Biochemist: The target is a VOC family protein from Gammaproteobacteria. Its site is mostly loops, bordered by helices and a strand.

The target sequence is: MKAGIHYAFHHFGIPLQDGTPEGSFSEKAGMYTADNPGKFRVQWHRFTHDSPLHPLLKTVPHVAFKVNSLSAAIEGEEIILGPYEPIDGYRVAVINDAGVPIELIENDIVR

The starting nanobody is: QVQLVESGGGLVQPGRSLRLSCAASGYSISLLALAWYRQAPGKQRELVASITYDGSTKYADSVKGRFTISRDNGKNTVYLQMNSLKPEDTAVYYCNVYMSDYWGQGTQVTVSS

Predicted starting complex, target first:
Amino acid sequence: MKAGIHYAFHHFGIPLQDGTPEGSFSEKAGMYTADNPGKFRVQWHRFTHDSPLHPLLKTVPHVAFKVNSLSAAIEGEEIILGPYEPIDGYRVAVINDAGVPIELIENDIVR
Amino acid sequence: QVQLVESGGGLVQPGRSLRLSCAASGYSISLLALAWYRQAPGKQRELVASITYDGSTKYADSVKGRFTISRDNGKNTVYLQMNSLKPEDTAVYYCNVYMSDYWGQGTQVTVSS
Repeated sequence: MKAGIHYAFHHFGIPLQDGTPEGSFSEKAGMYTADNPGKFRVQWHRFTHDSPLHPLLKTVPHVAFKVNSLSAAIEGEEIILGPYEPIDGYRVAVINDAGVPIELIENDIVR
Repeated sequence: QVQLVESGGGLVQPGRSLRLSCAASGYSISLLALAWYRQAPGKQRELVASITYDGSTKYADSVKGRFTISRDNGKNTVYLQMNSLKPEDTAVYYCNVYMSDYWGQGTQVTVSS
């Protein structure tokens, strides 16, 4: 565990291989995201055929954590996406932790 | 730490060809998407071409049929073959790990009219 880094659960992301694309679309990622309408933080992802994302992100569920420092959290890790800023003030990277994609989220805007 | 180094730029006459290279170090690019962008003086940086890990490509309309992006995962390198160069292709060309803040320093391409 890295000293001074805090990890708070944010969501699960579940890749789906079939069905009708729903939710918001990211053209850069070639990915649709739909939220779970229930009480648990789950996102459902579907991908265009030409999505440029790493194959782990398209095939393996990922868990996402909010972190206090993205650059510290990714140091020494195998990065499979990012770091990038999909929304202003919101930085994201995904790492490969023993075959599991771990999404790491840093929000520069506090409150 | 990722480093990207572009090479292969230069001054060429219209109608000629250049091949740009982007060598990556610090980690493997074999399962990542890579892109070439270009920026002319006073203009915004624009996407020129991208290539996915499995070899699918996309091109800006202005370069389709003339430019070819390719990858050699064994050399951890991505290429841009630029044929039939035009003066409007004059720019600094940058290599980028797609959807990341990892950029090279750029290589100048100048096509004299």

How should we read the results?

Structural biologist: Every structure and binding effect here is computed, not measured. Numbering is sequential along each chain, with no antibody scheme, and all edits are to the binder.

Biochemist: What does D to E at position 101, in CDR3, do?

Structural biologist: Predicted affinity is higher, making this the current lead. Both residues form a salt bridge with target R91 and a backbone hydrogen bond with target P83. Glutamate also rests against that proline, probably thanks to its extra methylene.

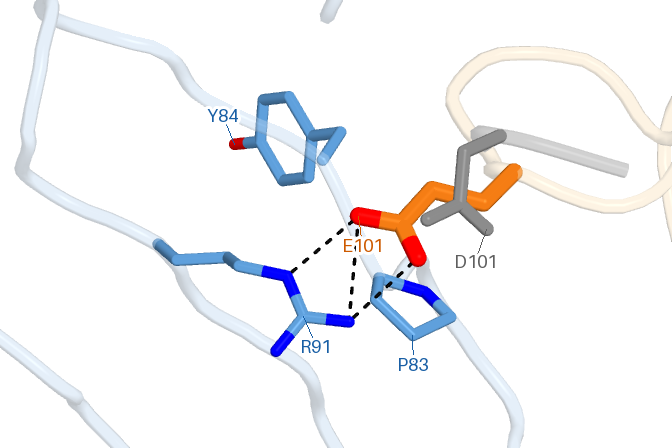
D to E at position 101 near target P83, Y84 and R91, with the old side chain gray, the new orange and the target's residues blue. Each close-up shows one of several predicted models, with close polar atoms joined by dashes; some don't hold up in repeat predictions, and the text doesn't count them.

Biochemist: And L to M at position 34 with T to N at position 52?

Structural biologist: The pair ranks higher, and both carry forward. In CDR2, N52 retains threonine's contact with target P52 and adds a hydrogen bond to the backbone of target S51. Position 34, in CDR1, makes no consistent contact either way. The new bond plausibly helps, but neither edit is isolated.

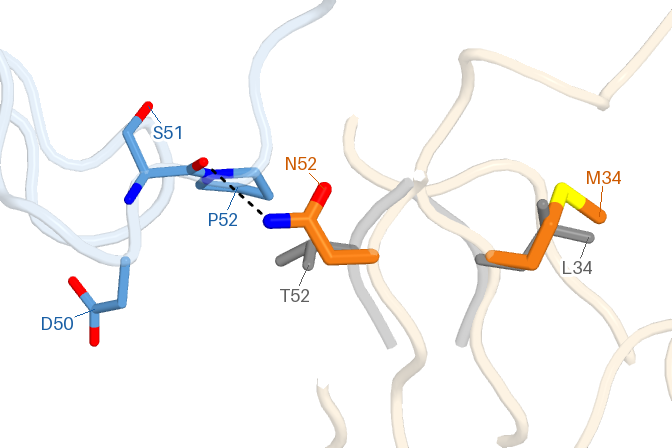
T to N at position 52 and L to M at position 34, with target D50, S51 and P52.

Biochemist: What about M to W at position 99, in CDR3?

Structural biologist: It is predicted to weaken binding greatly. Methionine nestles among target K28, A29, L53, L81 and Y84, with a backbone hydrogen bond to G82. Tryptophan loses that bond and L53, while binder S100 loses target G82. The rigid indole seems too bulky here.

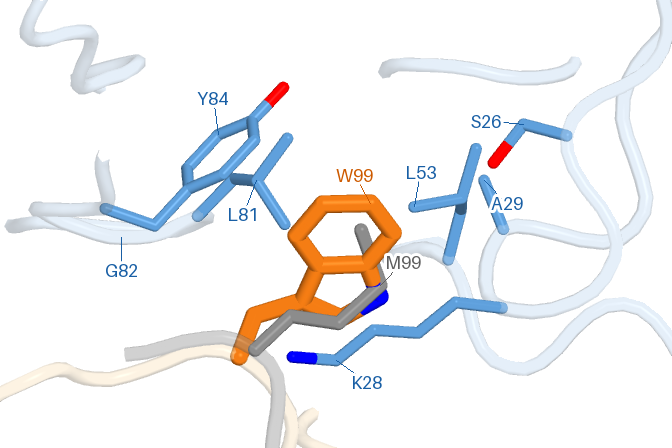
M to W at position 99 among target K28, A29, L53, L81, G82 and Y84.

Biochemist: Next door, S to T at position 100?

Structural biologist: That ranks far lower. Threonine keeps serine's contact with target G82 and reaches L81, but binder L32 loses target I80, and binder E101's hydrogen bond and Y102's contact with target P83 disappear. The added methyl may pry the loop away.

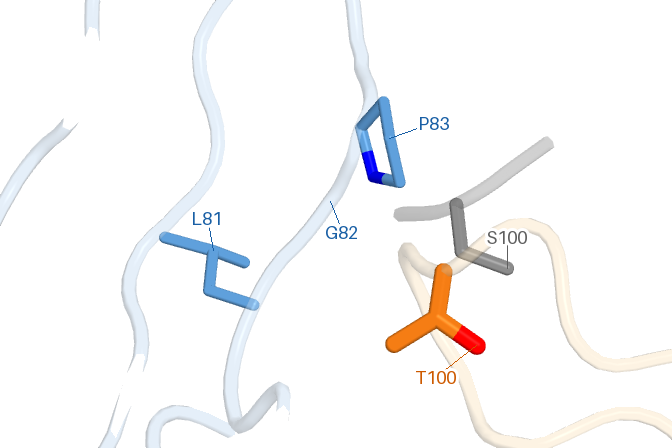
S to T at position 100 beside target L81, G82 and P83.

Biochemist: How about L to A at position 31 with S to G at position 100?

Structural biologist: Together they are predicted to be strongly deleterious. In the current lead, CDR1's L31 touches target H54 and P55, and binder S100 meets target G82. The variant cannot be placed reliably, so reduced packing and a floppier CDR3 are only guesses.

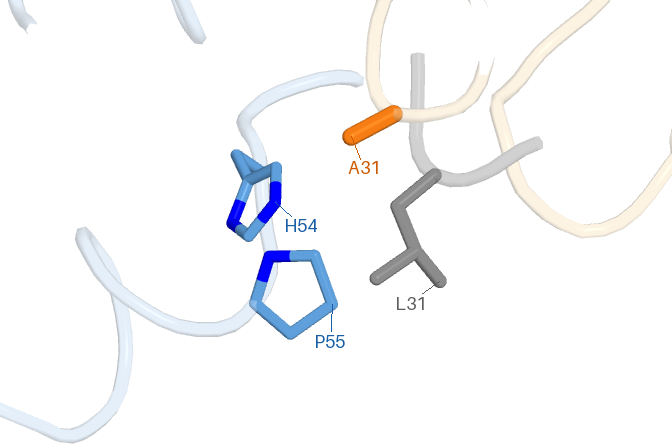
L to A at position 31 with target H54 and P55.

Biochemist: And K to E at position 58, in CDR2?

Structural biologist: Predicted affinity is lower. Lysine forms a salt bridge with target D50, whereas glutamate puts two negative charges close together, presumably replacing attraction with repulsion.

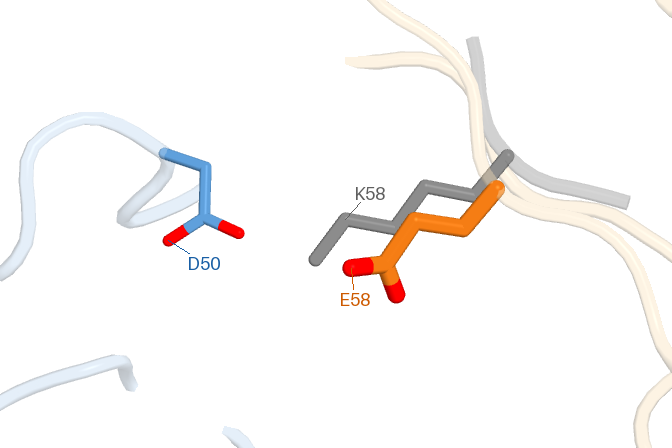
K to E at position 58 near target D50.

Biochemist: What happens with L to F at position 31 and M to F at position 99?

Structural biologist: They are predicted to destabilize the complex considerably. Both rings retain the old contacts, and binder F99 adds target P52, but binder S100 loses target G82. That loss echoes tryptophan and hints at crowding, though either edit could be responsible.

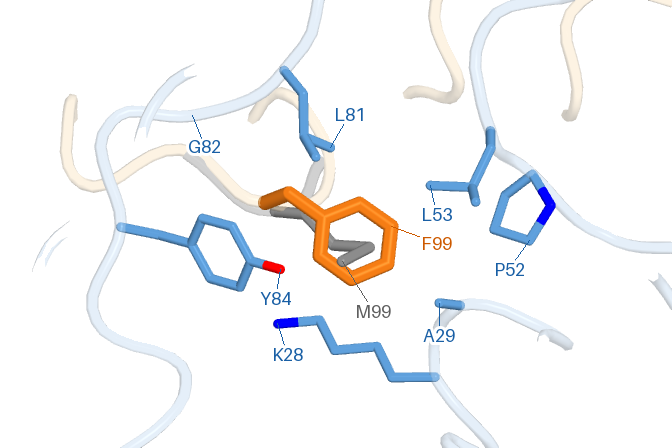
M to F at position 99 among target K28, A29, P52, L53, L81, G82 and Y84.

Biochemist: Consider S to T at position 28 with D to I at position 54.

Structural biologist: This trial ranks much lower. Neither original residue, in CDR1 and CDR2 respectively, consistently touches the target, and the variant's placement is uncertain. The contacts don't explain it.

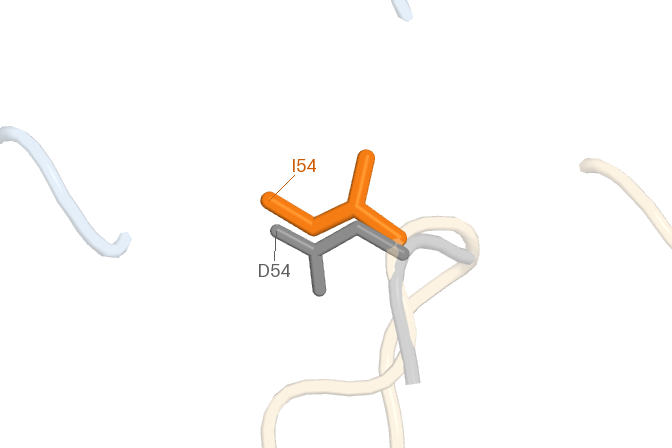
D to I at position 54, overlaid on the earlier design's pose, with no target residue close enough to draw.

Biochemist: And Y to F at position 53, in CDR2?

Structural biologist: It is predicted to weaken binding. Either ring lies against target P55, so the hydroxyl seems useful in a way these contacts don't reveal.

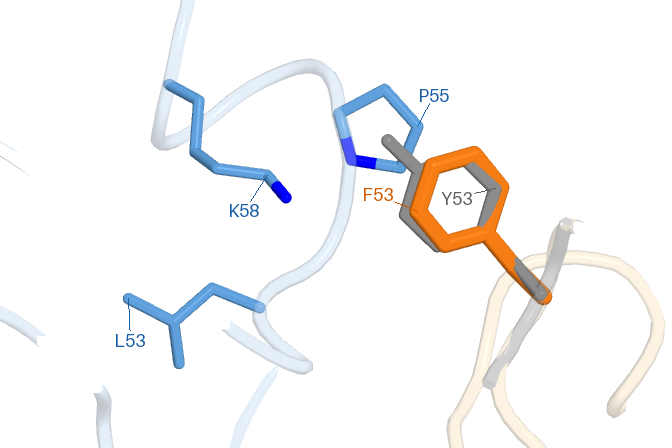
Y to F at position 53 near target L53, P55 and K58.

Biochemist: What of S to G at position 100 with Y to P at position 102?

Structural biologist: Predicted affinity is far lower. Binder S100 meets target G82 and binder Y102 covers target I79 and P83, but no dependable arrangement emerges for the variant. Glycine loosens a backbone and proline constrains it, so either might reshape CDR3.

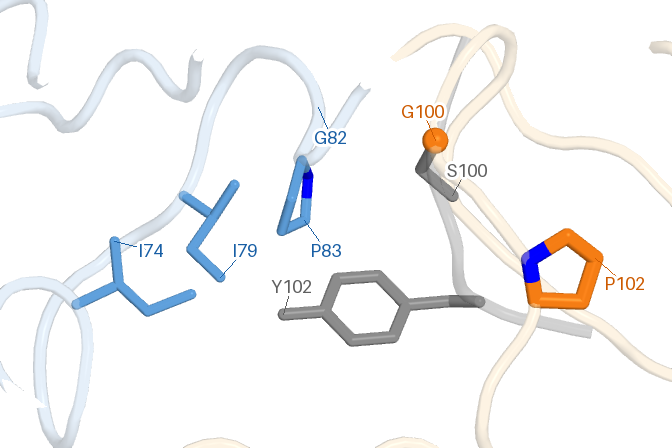
S to G at position 100 and Y to P at position 102, with target I74, I79, G82 and P83.

Biochemist: And N to D at position 52 with S to R at position 100?

Structural biologist: This is predicted to be highly deleterious. The original residues engage target S51, P52 and G82; the new contacts are unresolved. Aspartate might repel target D50, or arginine might crowd G82, but the trial cannot separate them.

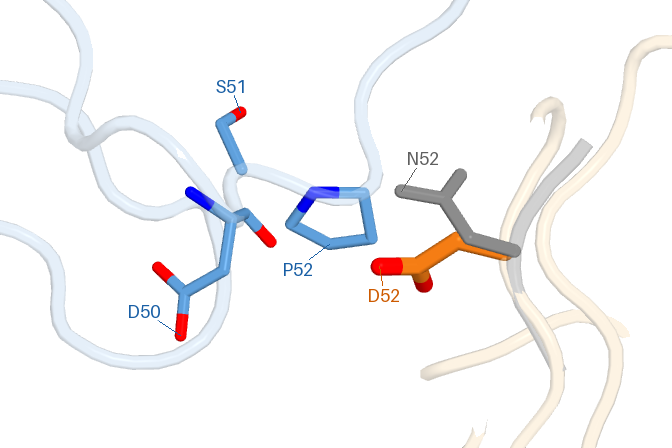
N to D at position 52, overlaid on the earlier design's pose, with target D50, S51 and P52.

Biochemist: How does M to D at position 99 fare?

Structural biologist: It ranks far lower. Aspartate forms a salt bridge with target K28 but gives up methionine's other partners, including the backbone bond to target G82. A charge pair apparently cannot replace that largely hydrophobic fit.

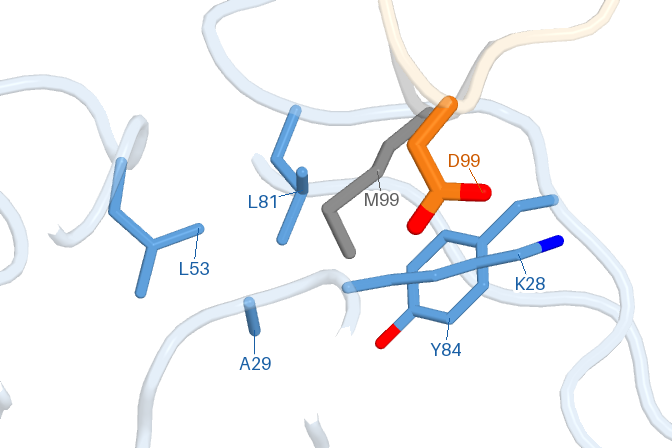
M to D at position 99 with target K28, A29, L53, L81 and Y84.

Biochemist: Take L to V at position 32 with S to T at position 100.

Structural biologist: The pair is predicted to weaken binding sharply. In CDR1, the shorter valine loses leucine's contact with target I80, and binder A33 leaves target P52. Threonine still meets target G82. Since threonine alone already ranks far lower, valine's share is unclear.

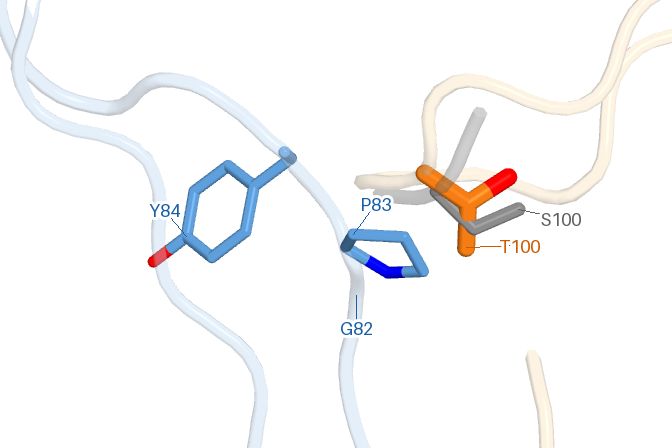
S to T at position 100 beside target G82, P83 and Y84.

Biochemist: What about Y to S at position 27, in CDR1?

Structural biologist: It is predicted to be beneficial and joins the current lead. Serine gives up tyrosine's contact with target I79, but binder Q1, in the framework, gains a hydrogen bond to the backbone of target I74. Binder N52 also switches its bond from the target backbone at S51 to D50. Removing the ring may let the binder settle differently.

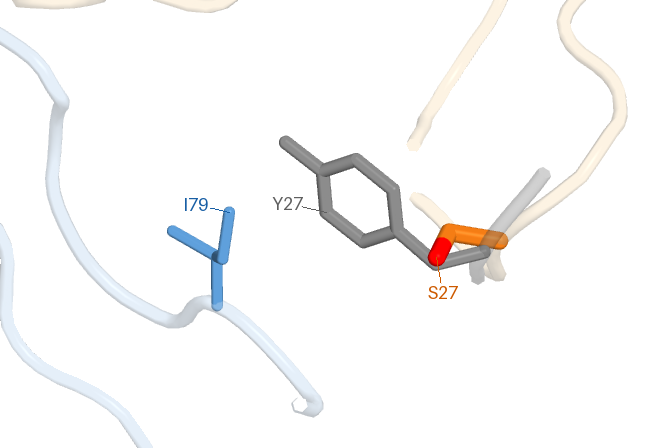
Y to S at position 27 near target I79.

Biochemist: And A to Y at position 33, also in CDR1?

Structural biologist: That is predicted to destabilize the complex greatly. Tyrosine touches target P52 as alanine does, but the binder shifts. Its N52 loses target D50 and P52, and its K58 no longer lies snugly against target D50. There appears to be little room for a ring.

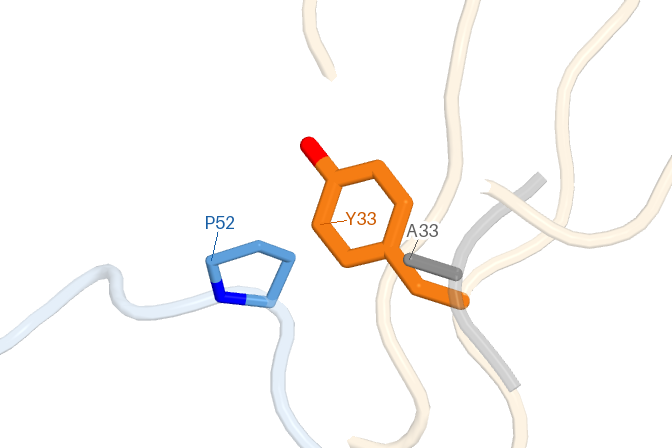
A to Y at position 33 beside target P52.

Biochemist: What about L to F at position 31 with Y to F at position 53?

Structural biologist: Predicted affinity is much lower. Their contacts with target H54 and P55 persist, but binder Q1 loses its bond to target I74. The drop exceeds that for F53 alone, suggesting F31 adds a cost, although that comparison involves an earlier lead.

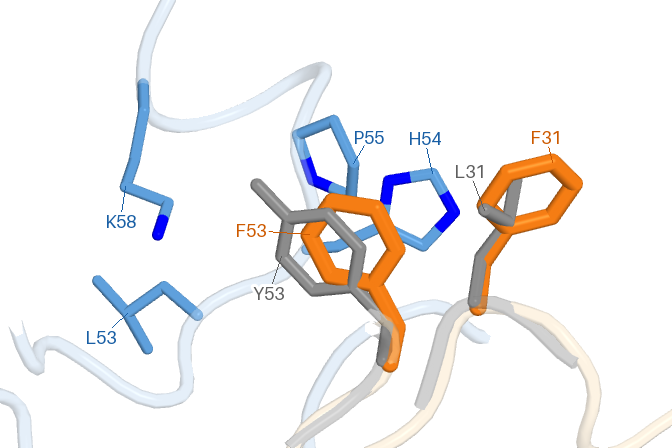
L to F at position 31 and Y to F at position 53, with target L53, H54, P55 and K58.

Biochemist: And L to H at position 31?

Structural biologist: It ranks lower. Histidine keeps target H54 but loses P55. Binder Y53 gains a hydrogen bond to target K58, and binder N52's bond returns from target D50 to S51. These apparently don't compensate for leucine's nonpolar fit against the proline.

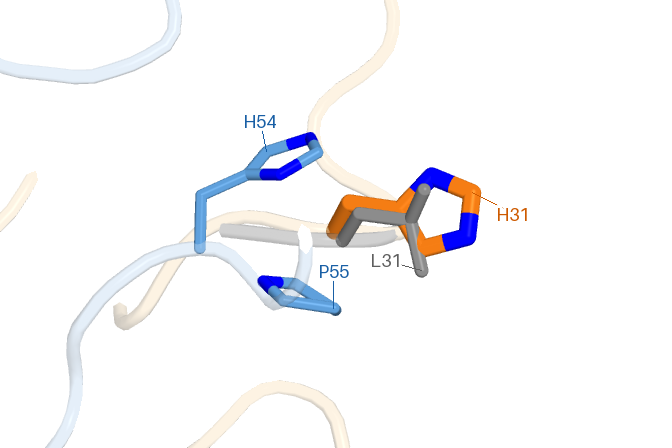
L to H at position 31 with target H54 and P55.

Biochemist: Which design comes out best overall?

Structural biologist: The one combining Y to S at position 27, L to M at position 34, T to N at position 52 and D to E at position 101. It ranks far higher than the start, and its interface is confidently predicted.

Its sequence is: QVQLVESGGGLVQPGRSLRLSCAASGSSISLLAMAWYRQAPGKQRELVASINYDGSTKYADSVKGRFTISRDNGKNTVYLQMNSLKPEDTAVYYCNVYMSEYWGQGTQVTVSS

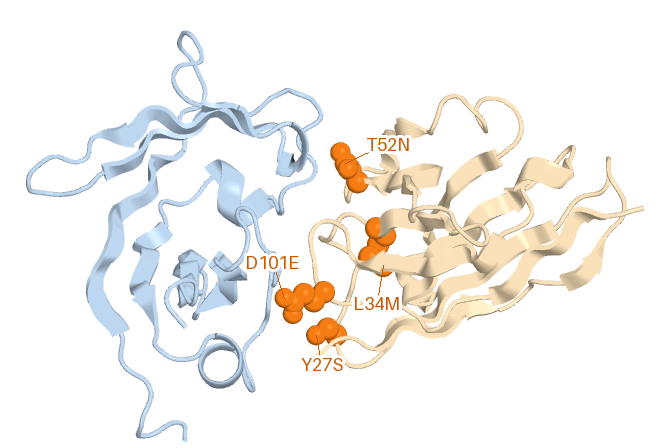
The final complex, with the target pale blue, the binder pale orange and side chains that differ from the start as orange spheres.

Biochemist: So what does this target want from a binder?

Structural biologist: The predictions favor a CDR3 that bonds to the target backbone at G82 and P83. It carries flexible, hydrophobic M99, small S100, acidic E101 facing target R91, and Y102 over target I79 and P83.

Around the target's D50 to P55 stretch, they favor a binder with aliphatic L31, small A33, hydrogen-bonding N52, Y53 with its hydroxyl, and positive K58. Elsewhere, binder L32 meets target I80, and serine is preferred to tyrosine at 27.

They disfavor tryptophan or aspartate at binder position 99, branching at 100, a large ring at 33, histidine at 31 and negative charge at 58. A new contact is rarely predicted to help here when it displaces those around it.